The target was a STAS/SEC14 domain-containing protein.

Target sequence: MPLSFKINQKSNYIYCRYIGKINDEELFNSWKAFYESDAWVPGMNELSDLTEGDASEITAEGIKHIARYARSIHEKHNIHFVKIALVAPETLNYGLSRMYAGLTSGSAENVRVFKSKFEADAWLRGIIEE

Starting nanobody, numbered sequentially along the chain: QVQLVESGGGLVQAGGSLRLSCAASGFTSSILWMGWYRQAPGKEREFVAAITTSDGDTYYADSVKGRFTISRDNAKNTVYLQMNSLKPEDTAVYYCAVGVRNLKTPSGIERYWGQGTQVTVSS

In silico complex, binder last:
């Protein structure tokens, strides 16, 4: 599985780790399955770690599709604000993460892209700002 | 009446040590983290170190890692910064900072600042 999900109970955010190659279908289906699971607590912040991920098969249409799904799920659960940290030190993954941030502008998701997990974690916990 | 009371600043020679403390009182909402920022003349305020209240995780700026140690007295809502191997570049006003839960803000966090304590490291 190219995505794994873990709840950090003390920091109260979802940790999603990307490992290896992932395409549009795997991206969408993995997140949909997680949001439909009993493990998801609506409104919980998210850290997606793409450090070990290979997003070369993800397309702009795949990014648009998951952004629309995320908007619909947040509206369904009456979520108005959630922080989304994307950790993407590699150039391609960084560019795709910036595309997602742009597509979600004005939604409930406050998306920020980081080069390091340390900065993302500190931001999610309110220790630093960007 | 939220209060952050800082102490421990002063003048010290390079290579020396200082210990800063900050006692927090009057907070009705949960304090999520306590820490320190600093501001040298003509520069922007920068993060130094922080410790979380729930799990005790520590965070340090790269420039102080290995030389400064942050710790907390849970019973007193007091945070300490042990500063060792001080350098002239550490000269700044050091501000105690706390992050407090406030779900009415977009981030869910509100920051409070102390008045600052001067640390001067002579060469």
């Amino acid at each position: 599985m190219p995505l794994s999900f873990k709840i950090n109970q003390k920091s109260n955010y979802i940790y999603c780790r990307y490992i290896g190659k992932i395409n549009d279908e795997e991206l969408f289906n993995s997140w949909k399955a997680f949001y439909e699971s009993d493990a998801w607590v609506p409104g919980m912040n998210e850290l997606s770690d793409l450090t070990e991920g290979d997003a070369s098969e993800i397309t702009a249409e795949g990014i648009k599709h998951i952004a629309r799904y995320a908007r619909s799920i947040h509206e369904k659960h009456n979520i108005h604000f959630v922080k989304i940290a994307l950790v993407a030190p590699e150039t391609l993954n960084y560019g795709l993460s910036r595309m997602y941030a742009g597509l979600t502008s004005g939604s409930a998701e406050n998306v920020r892209v980081f080069k390091s997990k340390f900065e993302a974690d500190a931001w999610l916990r309110g220790i630093i700002e960007e | 009446q939220v209060q952050l009371v800082e102490s421990g600043g002063g003048l010290v020679q390079a290579g020396g040590s200082l210990r800063l403390s900050c006692a927090a009182s009057g907070f009705t909402s949960s304090i999520l983290w306590m820490g320190w920022y600093r501001q040298a003349p003509g520069k922007e305020r920068e993060f130094v170190a922080a410790i979380t209240t729930s799990d005790g995780d520590t965070y340090y700026a790269d420039s102080v890692k290995g030389r400064f140690t942050i710790s907390r007295d849970n019973a007193k809502n007091t945070v300490y910064l042990q500063m060792n191997s001080l350098k002239p570049e550490d000269t700044a006003v050091y501000y105690c900072a706390v992050g407090v839960r406030n779900l009415k803000t977009p981030s869910g966090i509100e920051r409070y600042w102390g008045q600052g304590t001067q640390v001067t490291v002579s060469s």

All structures and effects on binding were computed rather than measured.

Trial 1 introduced T52Q in CDR2 and P106W in CDR3, which lowered predicted affinity. T52 had rested against target R125, and P106 against target F81. The variant could not be placed reliably. Both new side chains were larger and may have crowded the interface. The starting design remained the running best.

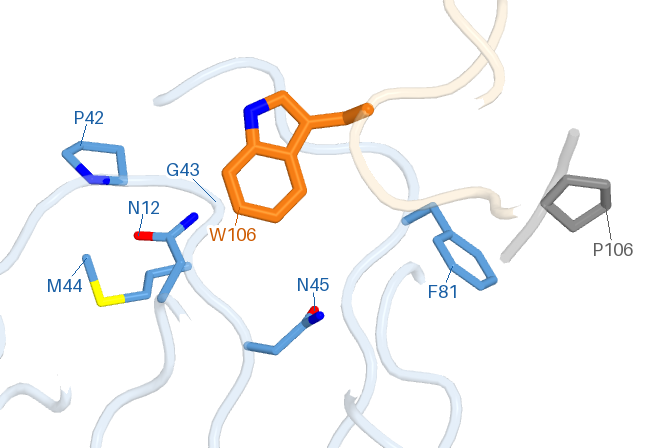
P106W is shown near target N45 and F81, with the old side chain gray, the new one orange and target residues blue. Dashes in these pictures mark polar contacts in a single prediction; the text follows the consensus of the predictions, so the two can differ.

When V100T and I109V were applied to CDR3 in trial 2, predicted binding went up sharply. I109 had only grazed target R125 and G126, whereas V109 lay against I127, I128 and E129 in the target's C-terminal loop. Position 100 made no lasting contact before or after.

The pose also shifted. Binder L32 reached target I127, while binder W33 traded packing against target G126 for F118 and gained a hydrogen bond to the I127 backbone. Framework residues Y37 and F47 lost their contacts with target I127. A better fit against these hydrophobic residues may explain the gain, though neither substitution was tested alone. The variant became the running best.

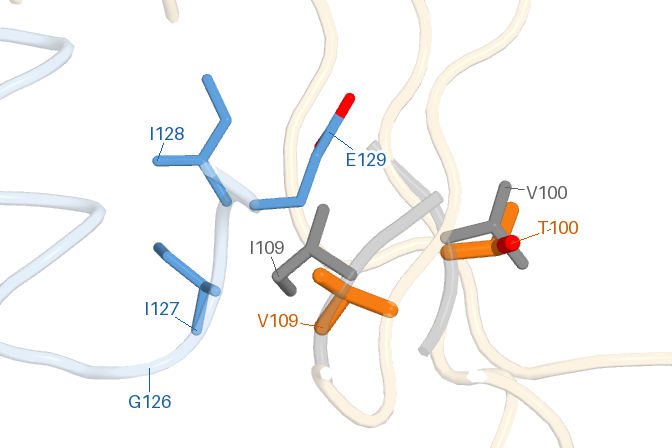
I109V and V100T are shown with target residues G126 to E129.

After Y59H, S107L and R111K in trial 3, modelled affinity was much lower. In CDR2, Y59 had packed against target F118 and D121 and hydrogen-bonded to D121 and R125. In CDR3, S107 had touched target E129, and R111 had formed salt bridges with target E119 and E129. No dependable pose emerged, so the cause was unclear, but keeping a positive charge at binder position 111 was not enough in this combination.

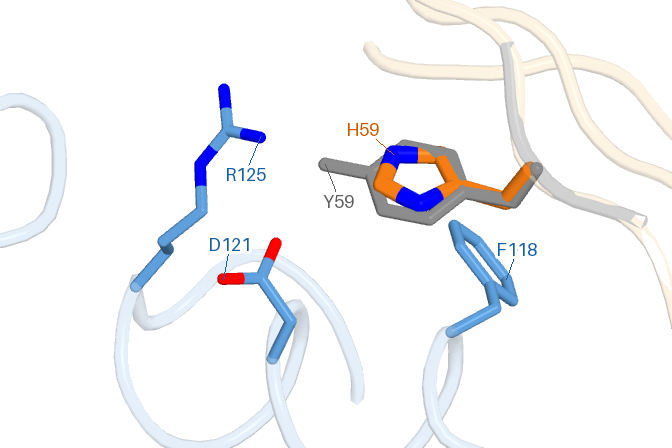
Y59H is shown beside target F118, D121 and R125.

Trial 4 combined T52D, Y59R and R111M, which greatly lowered predicted affinity. The binding mode was left uncertain. Methionine could not keep the salt bridges to target E119 and E129, and R59 put a charge where a ring had met target F118. Either may have hurt, as may charging binder position 52, which had lightly brushed target R125 and I127.

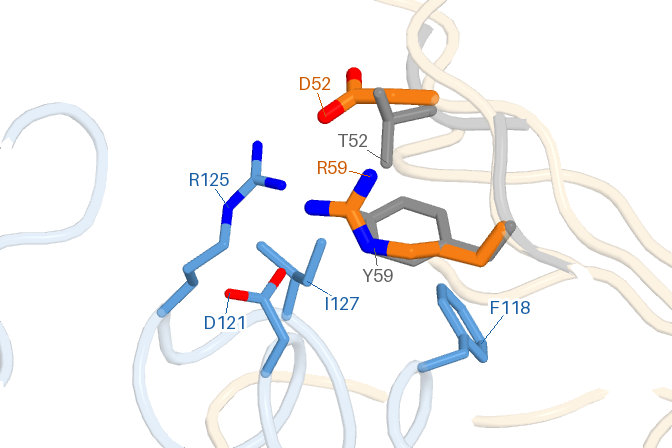
Y59R and T52D appear with target F118, D121, R125 and I127.

With T52I, D57E and Y59F applied to CDR2 in trial 5, computed binding went up. I52 nestled against target F118, R125 and I127, where threonine had made little contact. E57 kept the salt bridge to target K10 and added one to R125, despite lying near the like-charged target D121. F59 gave up the tyrosine's hydrogen bonds but packed against target K117 as well as F118 and D121. Fuller nonpolar packing plausibly contributed, and all three substitutions were carried into the new running best.

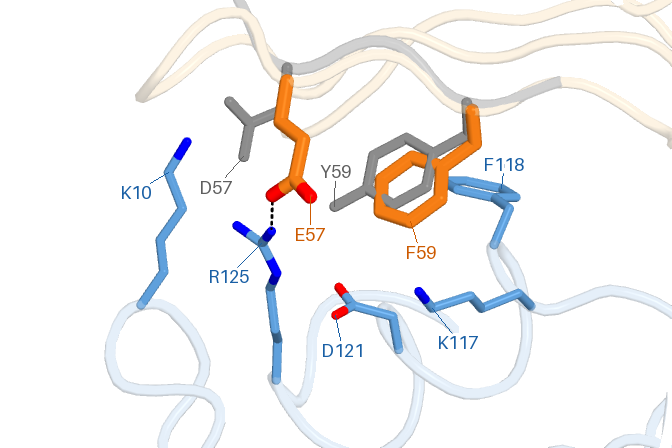
Y59F and D57E are drawn among target K10, K117, F118, D121 and R125.

After I52D and S107G in trial 6, predicted affinity was far lower. The binder adopted a different pose, in which D52 touched target K10 and paired with R125 but lacked the isoleucine's packing against target F118 and I127. Binder position 107 left target E129 and made a backbone hydrogen bond to target N45. The new polar contacts apparently did not make up for what was lost.

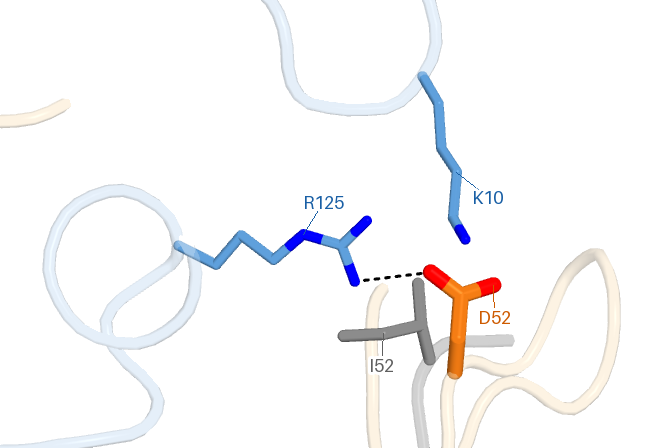
I52D is shown with target K10 and R125.

Trial 7 restored two starting residues through E57D and V109I, which left modelled affinity about the same. D57 formed salt bridges with target K10 and R125 as glutamate had, and I109 covered target I127, I128 and E129 as valine had. Both positions seemed to tolerate a small change in length, hinting that V100T had mattered in trial 2. The running best kept E57 and V109.

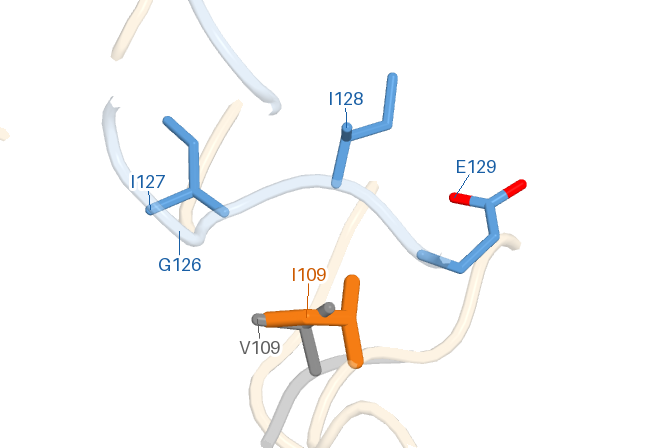
V109I appears alongside target residues G126 to E129.

When F59I and R111H were applied in trial 8, predicted binding dropped steeply. No reliable complex was obtained. Isoleucine removed the flat ring that had lain against target K117, F118 and D121, while histidine, short and mostly uncharged, was unlikely to replace arginine between target E119 and E129.

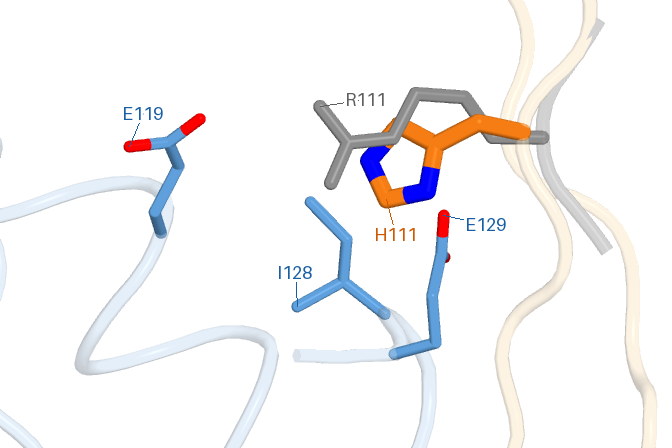
R111H is shown near target E119, I128 and E129.

After the CDR3 substitutions R101L and R111N in trial 9, computed affinity was lower. R101 had hydrogen-bonded to the backbone of target G126, whereas leucine found no stable partner. N111 held target E129 through backbone hydrogen bonds and packing, but the arginine's salt bridges were gone, as was the one between binder E57 and target K10. Removing positive charge beside the target's acidic tail was a likely cost.

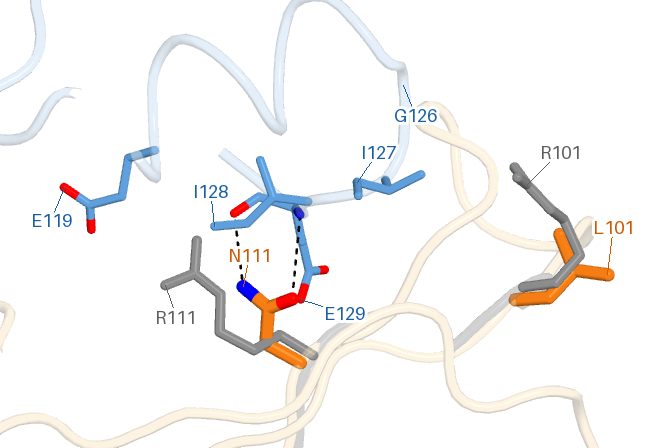
R111N and R101L are drawn with target E119 and G126 to E129.

Trial 10 made I52P, E57T and S107G, which sharply reduced predicted affinity. The binder sat differently, with P52 touching target R125 but no longer F118 or I127. Neutral T57 met target F118 instead of pairing with K10 and R125, and G107 again bonded to target N45. Losing both hydrophobic packing and charge pairing probably weakened the hold of CDR2.

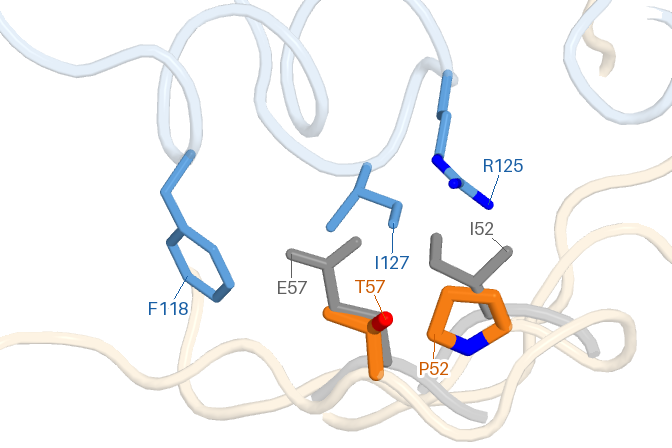
I52P and E57T are shown with target F118, R125 and I127.

With D55S, F59M and R111K applied in trial 11, modelled binding fell a long way. D55 in CDR2 had formed salt bridges with target K10 and R125, which serine could not supply. Methionine lacked the ring that had met target F118, and lysine lacked arginine's broad hydrogen-bonding head. Without a trustworthy pose, the contacts could not show which loss mattered.

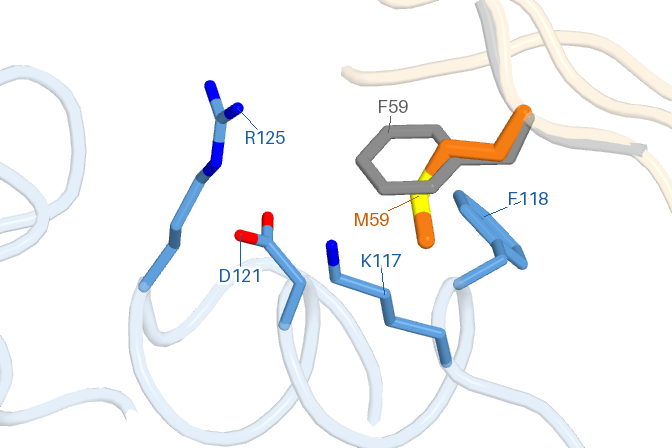
F59M appears beside target K117, F118, D121 and R125.

After D55S and F59V in trial 12, expected affinity was much lower. The variant had no convincing placement even though binder R111 was intact. This suggested that removing a partner for target K10 and R125 while shrinking the side chain against target F118 was enough to unsettle the interface.

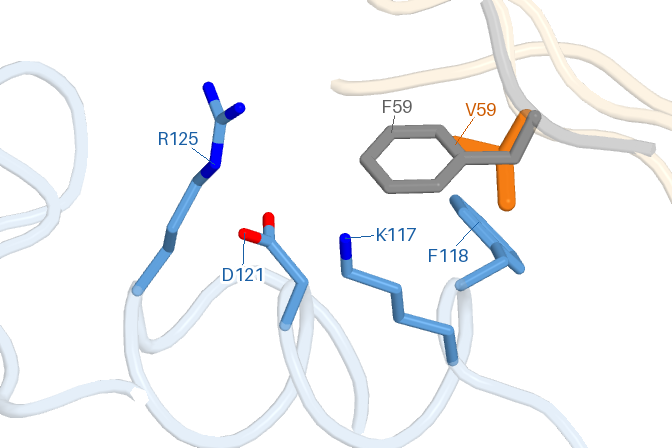
F59V is drawn near target K117, F118, D121 and R125.

Trial 13 brought in I52F, F59Y and R111Y, which cut predicted affinity heavily. The pose was unresolved. Phenylalanine may have been too bulky for the space among target F118, R125 and I127, and Y111 offered no charge to target E119 and E129. Y59 had been accommodated earlier, though alongside the smaller binder residue T52.

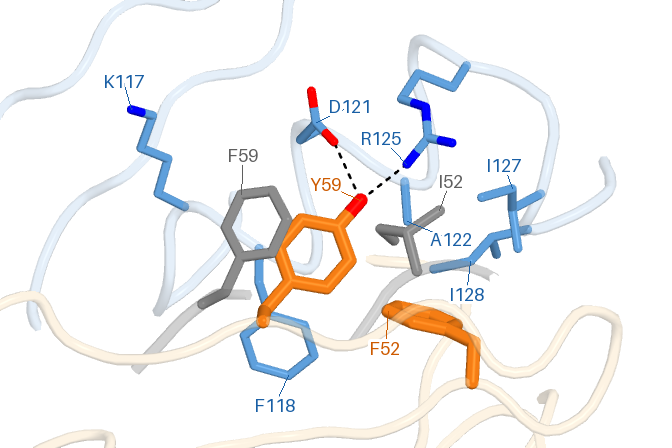
F59Y and I52F are shown among target F118, D121, R125 and I127.

When F59L and S107G were applied in trial 14, computed binding went far down. In a different pose, L59 retained target F118 but lost K117 and D121, and G107 only skimmed target N45. Every variant containing S107G had changed pose, so glycine may have loosened CDR3, although it always came with other substitutions.

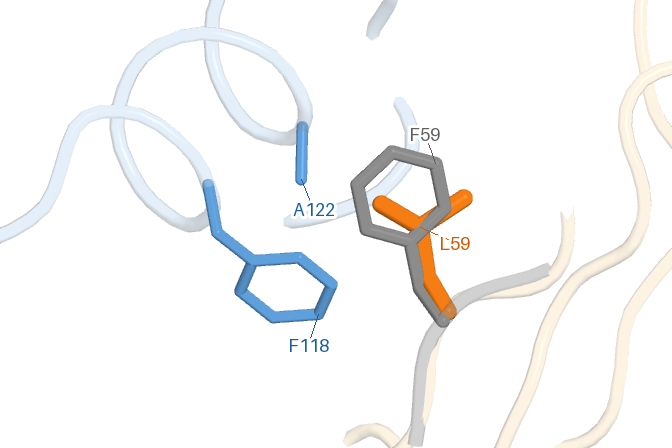
F59L is shown with target F118 and A122.

After the reversions F59Y and T100V in trial 15, predicted affinity was far lower. Y59 regained its hydrogen bonds to target D121 and R125, and V100 had no steady contact, so these local contacts did not explain the loss. However, the pose slid back toward the starting arrangement: binder L32 left target I127, and binder W33 lost target F118 and its bond to the I127 backbone, which binder Y37 took up again. Together with trials 2 and 7, this suggested that T100 acted indirectly, perhaps by shaping CDR3.

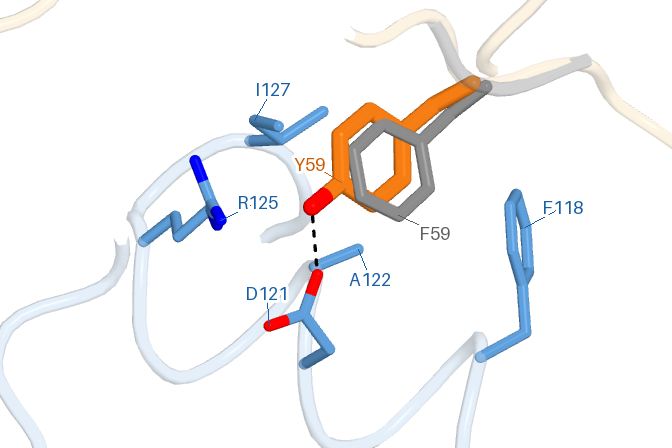
F59Y appears with target F118, D121, A122, R125 and I127.

Trial 16 combined I52V, F59E and R111N, which strongly lowered modelled affinity. The smaller V52 reached only target I127. E59 kept only target F118 and brought a negative charge to a site bordered by target D121. N111 again touched target E129 without forming salt bridges. Thinner contacts in both CDR2 and CDR3 probably added up.

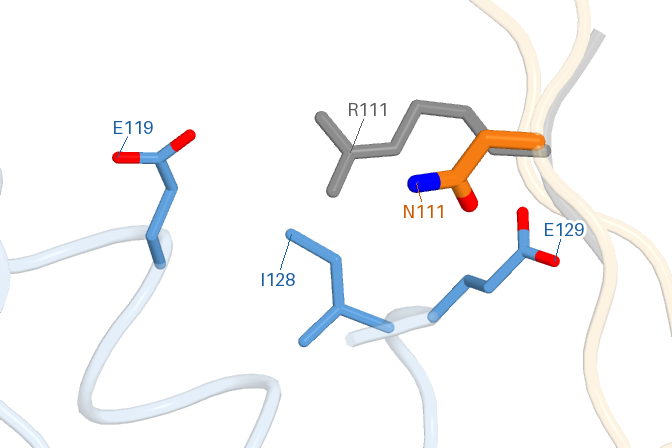
R111N is drawn beside target E119, I128 and E129.

With I52F and F59I applied in trial 17, predicted binding fell sharply. No reliable pose was found. The substitutions merely exchanged two hydrophobic side chains around target F118, which suggested that shape and placement mattered beyond hydrophobicity alone.

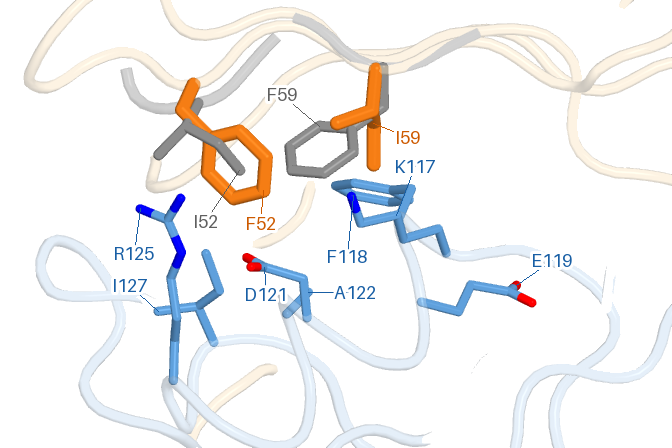
I52F and F59I are shown around target K117, F118, R125 and I127.

The best design overall came from trial 5 and carried T52I, D57E, Y59F, V100T and I109V. It was predicted to bind far better than the starting nanobody, with a confidently modelled interface.

Final sequence: QVQLVESGGGLVQAGGSLRLSCAASGFTSSILWMGWYRQAPGKEREFVAAIITSDGETFYADSVKGRFTISRDNAKNTVYLQMNSLKPEDTAVYYCAVGTRNLKTPSGVERYWGQGTQVTVSS

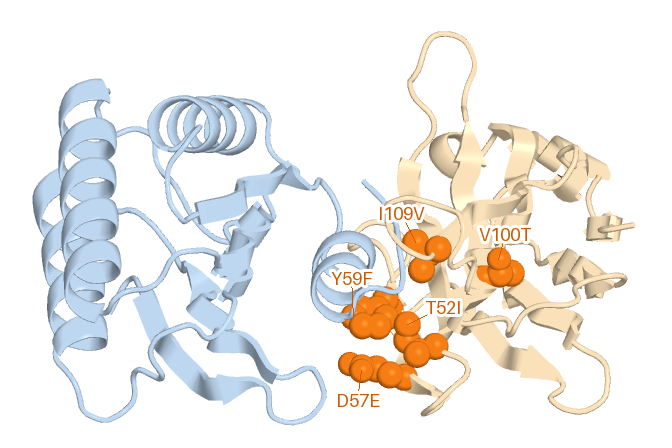
The whole final complex is shown with the target pale blue, the binder pale orange and the side chains that differ from the start as orange spheres.

The predictions favored a binder that covered target F118, I127 and I128 with well-fitted nonpolar side chains: isoleucine at binder position 52, phenylalanine at 59 and valine or isoleucine at 109, supported by L32, W33, F47 and A50. Around that patch they favored complementary charges, with binder D55 and either acidic residue at 57 facing target K10 and R125, and binder R111 facing target E119 and E129. They also favored keeping the binder's R101 and S107 against the target's C-terminal loop, and its T100 despite the lack of a steady contact.

The predictions disfavored designs with a charge, proline or aromatic ring at binder position 52, a nonaromatic residue at 59, a neutral residue at 55 or 57, glycine at 107, or any tested replacement for R111. Because every trial changed more than one residue, these preferences were inferred from combinations.